Biochemist: The target is a 2'-5' RNA ligase from Clostridiaceae, with this sequence: MRYYLVAVLDKDSNKELDRIQRPLHKKGKHYKKSPYISIPIDSVENPDLKLLEKTLRDLLKPFRYFHVNISGKYINLADERITGLPVSNFGYIKKIQRHLNDYMTLHGFKVGEERDEDQDFILSLSQDRIPKELENSNNLFNTPDNYRKFLVDRIELWKSMNAKKGSIVFSIPLKNPNIL

The starting minibinder is: MLEELIEIFKDRRKMVLYLAKEVAKAKGDPEKQEQLKAAQAALYDGIETPEEAARRVLEIINQ

Modelled complex:
């Protein structure tokens, strides 16, 4: 069974993104329930879940909340059935992804292949295709560069990218730099 | 032998894959496994050079 290792945004970031996510799940006059938002960073095949959680809690101890830069343009990765927003692949998200992949590999977990150096991450908003009326929505943040910073405050393991409450296997909060 | 391992340890991903194989070979010897994991951490954090780490790893796998 494949599990997804995901970076999860803080509560305020999720509230802001509801405006962008909800239209992807509109059916007629009504909105279907949206899946949870996250940035998938890796996958793990058939892990010992208790051992994986312990390993990840130890590995994540030095990591704190971090920002990601997200582009205000819908994209669809049809092969992966993901609709979302591009996340820049530089900075802390690239460091934490590489660190976790390397150490999980060392501990014998069957993880995803090494990413292409220049490949962006994706903020997953939907498993559905982009609605036709939204296909040309490419300035969602209305900023000069069409980017917005959001805060990642935890790493989670999910059973499914079409995530609901029962999809979260475990959740590991990062340290808040203001509370230490 | 040492020089080959030093060259492997100069490349982050080659080092990770090499040590993962050695950790798997040490199944049933948790002390050796922990020593190998500590060697990766020291090299990864820049505490040891590739030569220092390679020498230590060779001592671990030959015990």
């Amino acid at each position: 069974m494949r599990y997804y290792l995901v970076a999860v945004l803080d509560k305020d970031s999720n509230k802001e993104l509801d405006r962008i996510q909800r239209p992807l799940h509109k059916k007629g006059k009504h909105y279907k329930k949206s899946p949870y938002i996250s940035i998938p960073i890796d996958s793990v095949e058939n892990p010992d879940l208790k051992l994986l959680e312990k390993t990840l809690r130890d590995l994540l101890k030095p990591f704190r909340y971090f920002h990601v830069n997200i582009s205000g343009k819908y994209i669809n990765l049809a092969d992966e059935r993901i609709t979302g927003l591009p996340v820049s692949n530089f900075g802390y998200i690239k460091k934490i992804q590489r660190h976790l992949n390397d150490y999980m590999t060392l501990h014998g977990f069957k993880v995803g292949e090494e990413r292409d150096e220049d490949q962006d991450f994706i903020l997953s908003l939907s498993q559905d295709r982009i609605p036709k009326e939204l296909e040309n929505s490419n300035n969602l943040f209305n900023t000069p560069d069409n980017y917005r910073k959001f805060l990642v405050d935890r790493i989670e393991l999910w059973k499914s990218m079409n995530a609901k409450k029962g999809s979260i296997v475990f959740s590991i909060p990062l340290k808040n730099p203001n509370i230490l | 032998m040492l020089e080959e391992l030093i060259e492997i340890f100069k490349d982050r991903r080659k080092m990770v894959l090499y040590l993962a194989k050695e950790v798997a070979k040490a199944k049933g010897d948790p002390e050796k496994q922990e020593q190998l994991k500590a060697a990766q951490a020291a090299l990864y954090d820049g505490i040891e050079t590739p030569e220092e780490a390679a020498r230590r790893v060779l001592e671990i796998i030959n015990q």

Structural biologist: Every structure here, and every verdict on whether binding rises, falls or holds, is computed rather than measured.

Biochemist: Is R12K bad news for binding?

Structural biologist: Yes, it is predicted to weaken binding. The binder's Arg12, on helix 2, forms salt bridges with the target's Asp102 and Glu114 and lies against its Arg98 despite their like charges. With lysine, no reliable bound arrangement emerges. The charge is kept, so arginine's broad, flat guanidinium group probably matters.

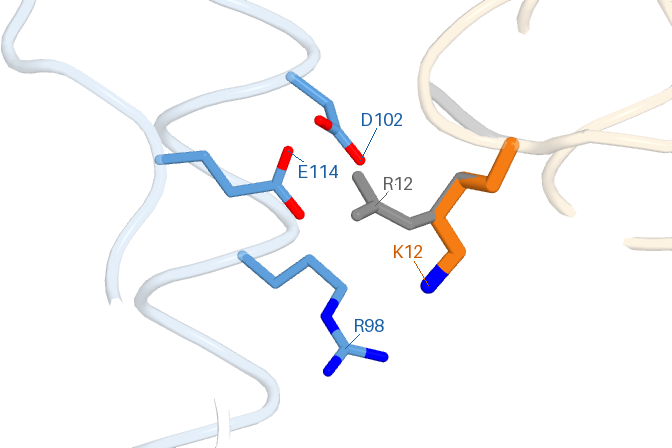
R12K laid onto the earlier design's pose, with the old side chain gray, the new one orange, and target residues Arg98, Asp102 and Glu114 blue. Each close-up shows one of several predicted models, with close polar atoms joined by dashes; the text counts only contacts that most of the models share.

Biochemist: If A20L and A41R were the only differences from the baseline, would binding remain the same?

Structural biologist: No, it is predicted to decrease. The binder's Ala20 sits against target Thr105 and Leu106, while its Ala41, on helix 3, only grazes target Tyr103. The candidate has no dependable placement. Either larger side chain might crowd the interface, but their effects cannot be separated.

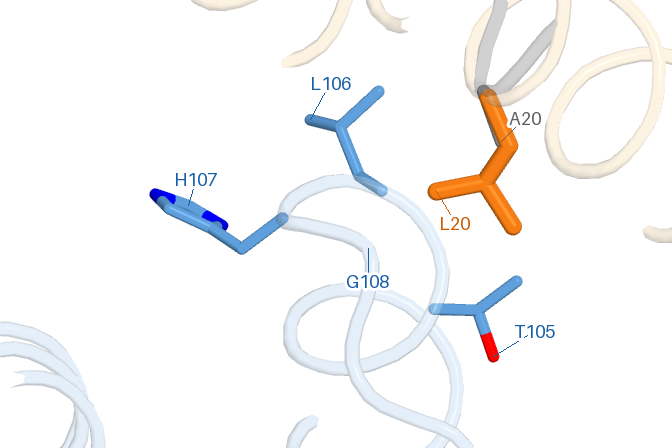
A20L laid onto the earlier design's pose, with target Thr105, Leu106, His107 and Gly108.

Biochemist: Are L19F and K37F likely to reinforce the interaction?

Structural biologist: Yes, the predicted gain is large, and this candidate becomes the baseline. On binder helix 3, Phe37 rests against target Leu106 and His107 as lysine did, and a ring plausibly suits that partly hydrophobic surface better. Phe19, like the leucine before it, only brushes Leu106. The binder's Gln40 also gains a hydrogen bond to target Tyr103. Neither substitution can take the credit alone.

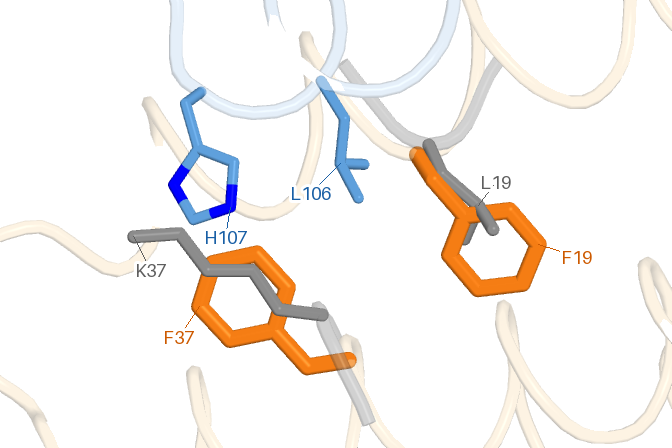
K37F and L19F, with target Leu106 and His107.

Biochemist: Should I expect R12Y to leave binding intact, or change it?

Structural biologist: Expect a change, much for the worse, so the baseline stays. Tyrosine offers a flat face, but no positive charge to replace the binder arginine's salt bridges with target Asp102 and Glu114. That may be why the complex becomes uncertain.

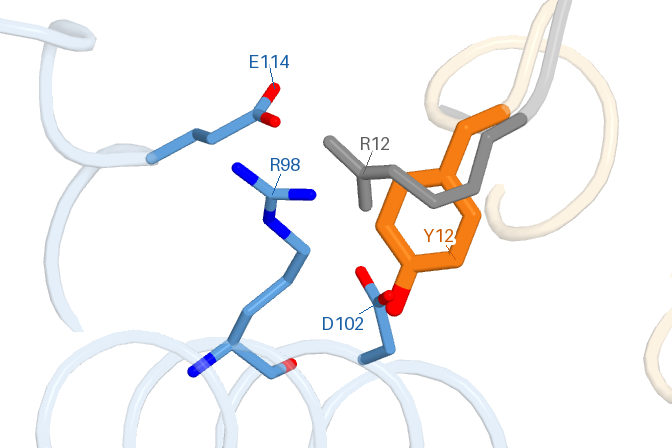
R12Y laid onto the earlier design's pose, with target Arg98, Asp102 and Glu114.

Biochemist: Is the R13H candidate predicted to be the better binder?

Structural biologist: No, it is predicted to be far worse. In the baseline, binder Arg13 hydrogen-bonds to target Asn101 and Thr105, pairs with Asp102, and lies along Thr105 and Glu114. Histidine is shorter and mostly neutral, so it probably cannot serve this acidic, polar patch. No trustworthy pose is found.

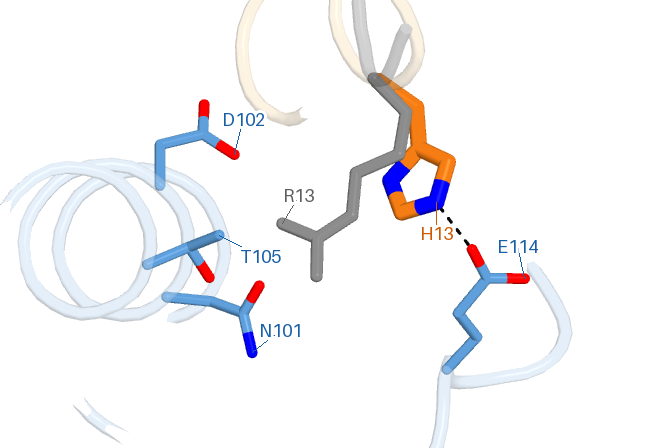
R13H, with target Asn101, Asp102, Thr105 and Glu114.

Biochemist: Do F37H and Y44R spell trouble for binding?

Structural biologist: Yes, serious trouble in the prediction, with no settled pose. The binder gives up Phe37 against target Leu106 and His107, along with Tyr44, which hydrogen-bonds to target Asp102 and nestles against it and Tyr103. Both replacements are more polar and may cover this surface poorly, though either could be responsible.

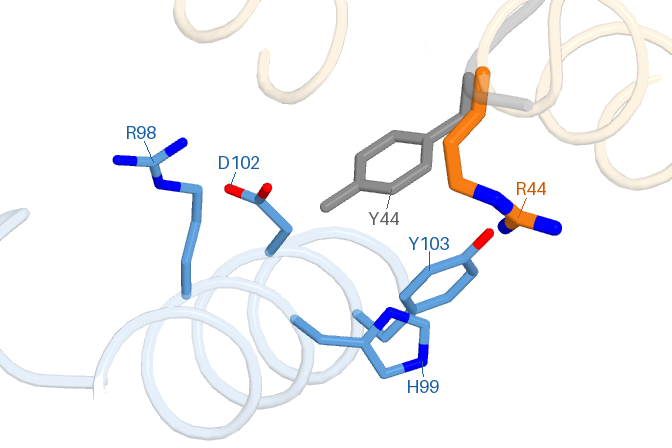
Y44R laid onto the earlier design's pose, with target Arg98, His99, Asp102 and Tyr103.

Biochemist: With only A20T and F37L separating a candidate from the baseline, would binding hold?

Structural biologist: No, it is computed to fall sharply. Binder Ala20 and Phe37 both meet target Leu106, and the candidate cannot be placed with confidence. Threonine adds a branch and a hydroxyl where space may be tight, while leucine removes the ring beside target His107. This pair cannot show which matters.

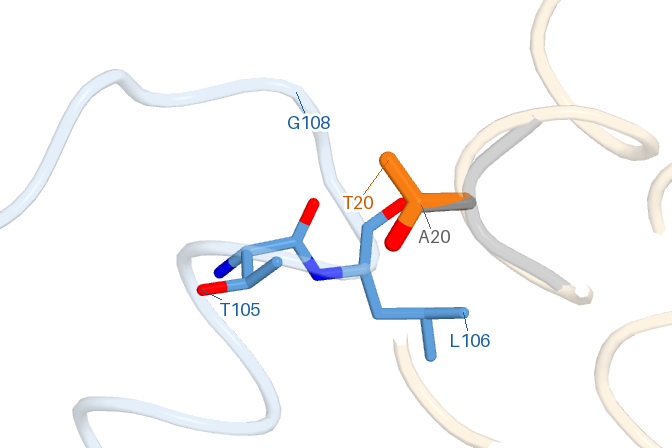
A20T laid onto the earlier design's pose, with target Thr105, Leu106 and Gly108.

Biochemist: Are V16T and E59A likely to strengthen the interaction?

Structural biologist: No, they are predicted to undermine it badly, leaving the docking unresolved. Binder Val16 is tucked against target Asp102 and Thr105, and threonine puts a hydroxyl in place of a methyl there. Binder Glu59, on helix 4, has no lasting contact with the target. That makes V16T the likelier suspect, but E59A could affect the binder's own fold.

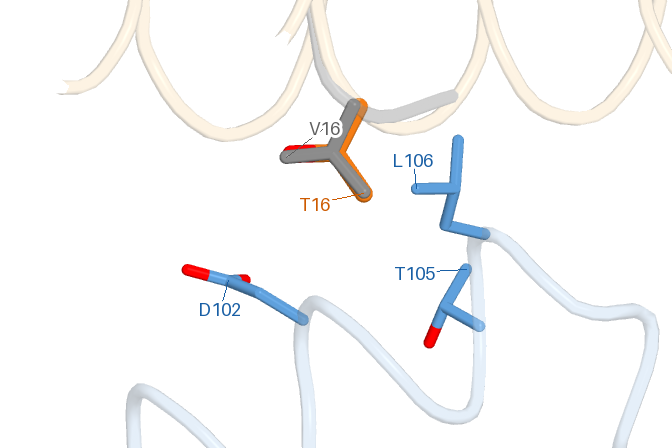
V16T laid onto the earlier design's pose, with target Asp102, Thr105 and Leu106.

Biochemist: Would F19Q leave binding as it is, or alter it?

Structural biologist: The prediction is much weaker binding. Glutamine skims target Leu106 just as phenylalanine does, so direct contact explains little. The hydrogen bond from binder Gln40 to target Tyr103 disappears, however. Perhaps a hydrophobic residue at 19 helps hold the binder's helices in position.

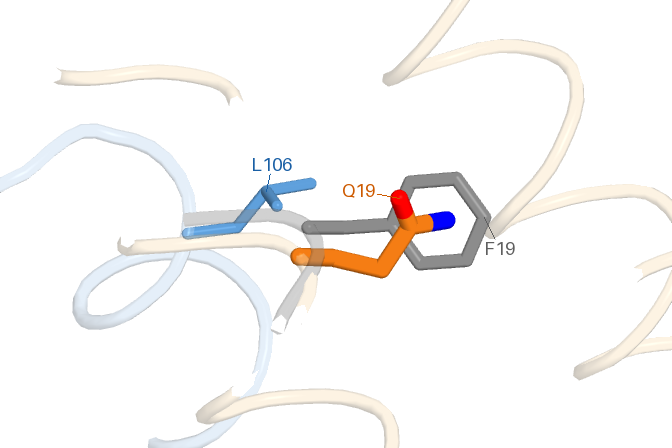
F19Q, with target Leu106.

Biochemist: Does L17V make the better binder in the prediction?

Structural biologist: No, a far poorer one, with no convincing pose. Binder Leu17 makes only glancing contact with target Thr105, which hardly accounts for that. Valine is shorter and less favorable in helices, so it may unsettle helix 2.

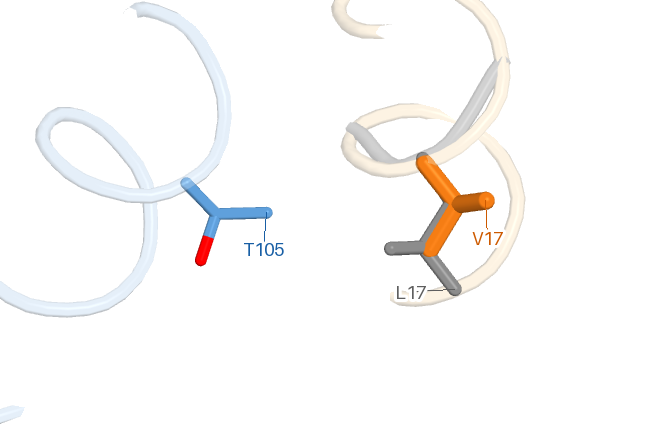
L17V laid onto the earlier design's pose, with target Thr105.

Biochemist: Are R13F and F19A bad news?

Structural biologist: Yes, predicted binding drops steeply, and the binder finds no clear seat. Phenylalanine cannot reproduce Arg13's hydrogen bonds to target Asn101 and Thr105 or its salt bridge to Asp102. Alanine removes the binder's ring at the edge of target Leu106. Both positions have already proved sensitive, so both may contribute.

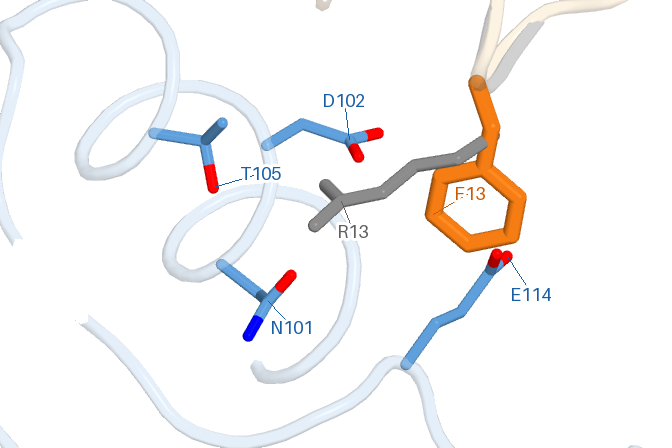
R13F laid onto the earlier design's pose, with target Asn101, Asp102, Thr105 and Glu114.

Biochemist: If F37L were the sole difference from the baseline, would binding be unchanged?

Structural biologist: No, a large decrease is predicted, again without a reliable pose. Hydrophobicity alone seems insufficient at binder position 37, where phenylalanine's reach and flat face may fit target Leu106 and His107 better. Since F37L does this much alone, the earlier pairing tells us little about A20T.

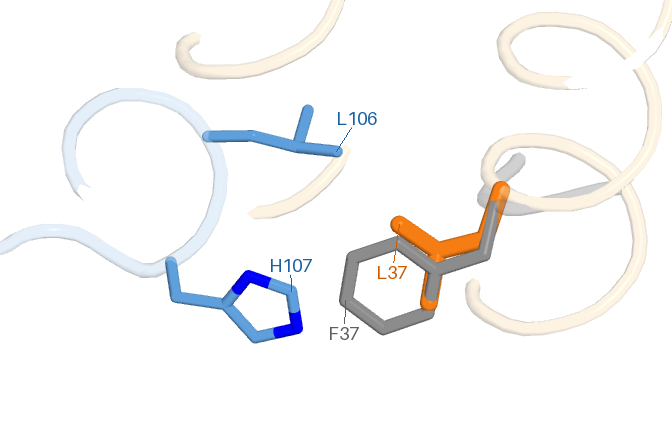
F37L, with target Leu106 and His107.

Biochemist: Is R12N likely to reinforce the interaction?

Structural biologist: No, it is expected to weaken it greatly, and the binder's placement becomes doubtful. Asparagine is short and neutral, so it cannot form salt bridges with target Asp102 and Glu114. Together with lysine and tyrosine, it suggests that this position needs arginine's combination of charge, length and shape.

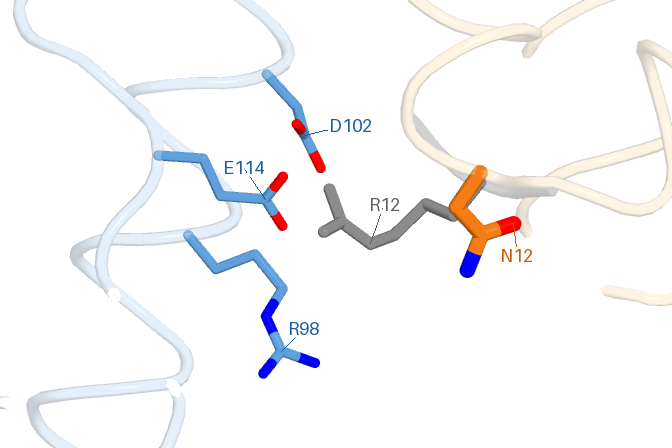
R12N laid onto the earlier design's pose, with target Arg98, Asp102 and Glu114.

Biochemist: Should I expect Q40F to preserve binding, or change it?

Structural biologist: Expect a change for the better, and this candidate becomes the baseline. Binder Gln40 lies against target Tyr103 and Leu106 and hydrogen-bonds to the tyrosine. Phenylalanine keeps both neighbors but gives up that bond, and binder Arg13 loses its salt bridge with target Asp102. Covering these largely nonpolar side chains with a ring apparently outweighs both losses.

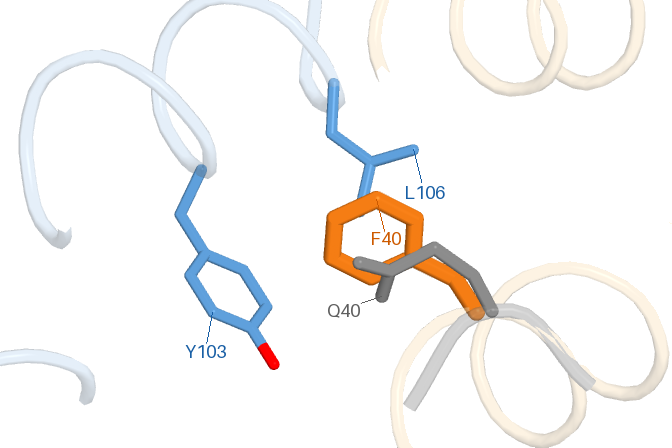
Q40F, with target Tyr103 and Leu106.

Biochemist: Is the candidate with R13N and F40Y predicted to bind better?

Structural biologist: No, it is predicted to bind far worse. Binder Arg13's salt bridge with target Glu114 dwindles to a faint touch from asparagine. Tyr40 keeps target Leu106 but loses Tyr103, and binder Tyr44 trades target Tyr103 for His99. The lost charge and the added hydroxyl are both plausible causes, and I cannot separate them.

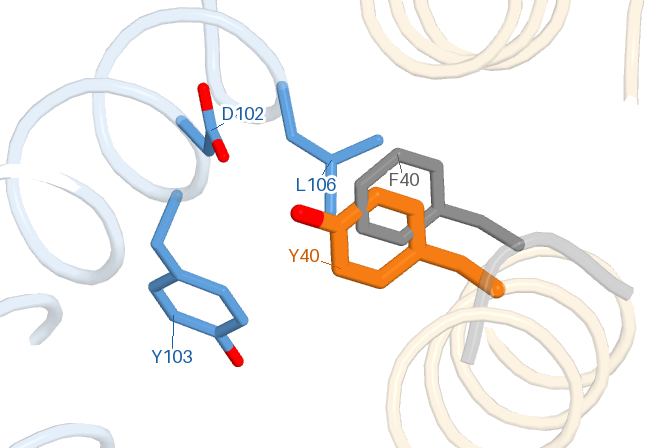
F40Y, with target Asp102, Tyr103 and Leu106.

Biochemist: Which design comes out best overall?

Structural biologist: The one carrying L19F, K37F and Q40F. It is predicted to bind far better than the starting design, with a confidently modelled interface. Its sequence is: MLEELIEIFKDRRKMVLYFAKEVAKAKGDPEKQEQLFAAFAALYDGIETPEEAARRVLEIINQ

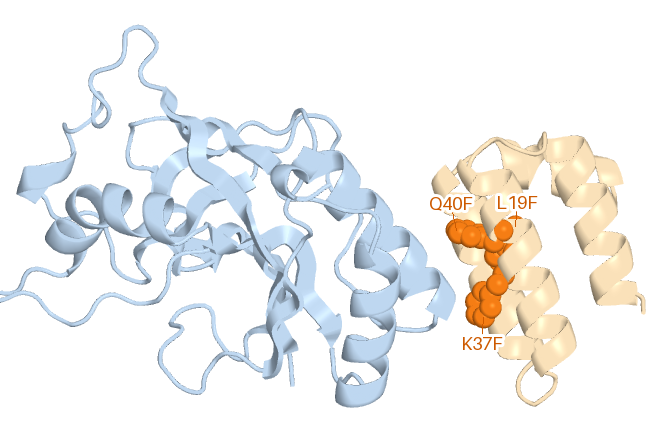
The whole final complex, with the target pale blue, the binder pale orange, and side chains that differ from the start as orange spheres.

Biochemist: What does this target want from a binder?

Structural biologist: The predictions favor helices 2 and 3 lying against the target helix from Arg98 to His107, combining charge pairing with hydrophobic cover. On the charged side, they favor binder Arg12 bridging target Asp102 and Glu114, with Arg13 also reaching Glu114. On the nonpolar side, they favor binder Phe37 against target Leu106 and His107, and Phe40 against Tyr103 and Leu106. Phe19 and Leu17 are worth keeping despite their slight contact.

Binder Val16 and Ala20 fit against target Thr105 and its neighbors, and Tyr44 supplies a ring and a hydrogen bond to target Asp102. These positions changed only in paired substitutions, so their preferences are less certain.

The predictions argue against replacing either interface arginine, even with lysine at 12, and against leucine at 37, glutamine at 19 or valine at 17. They also caution against guarding every polar contact, since at position 40 a hydrophobic ring is favored over a hydrogen bond.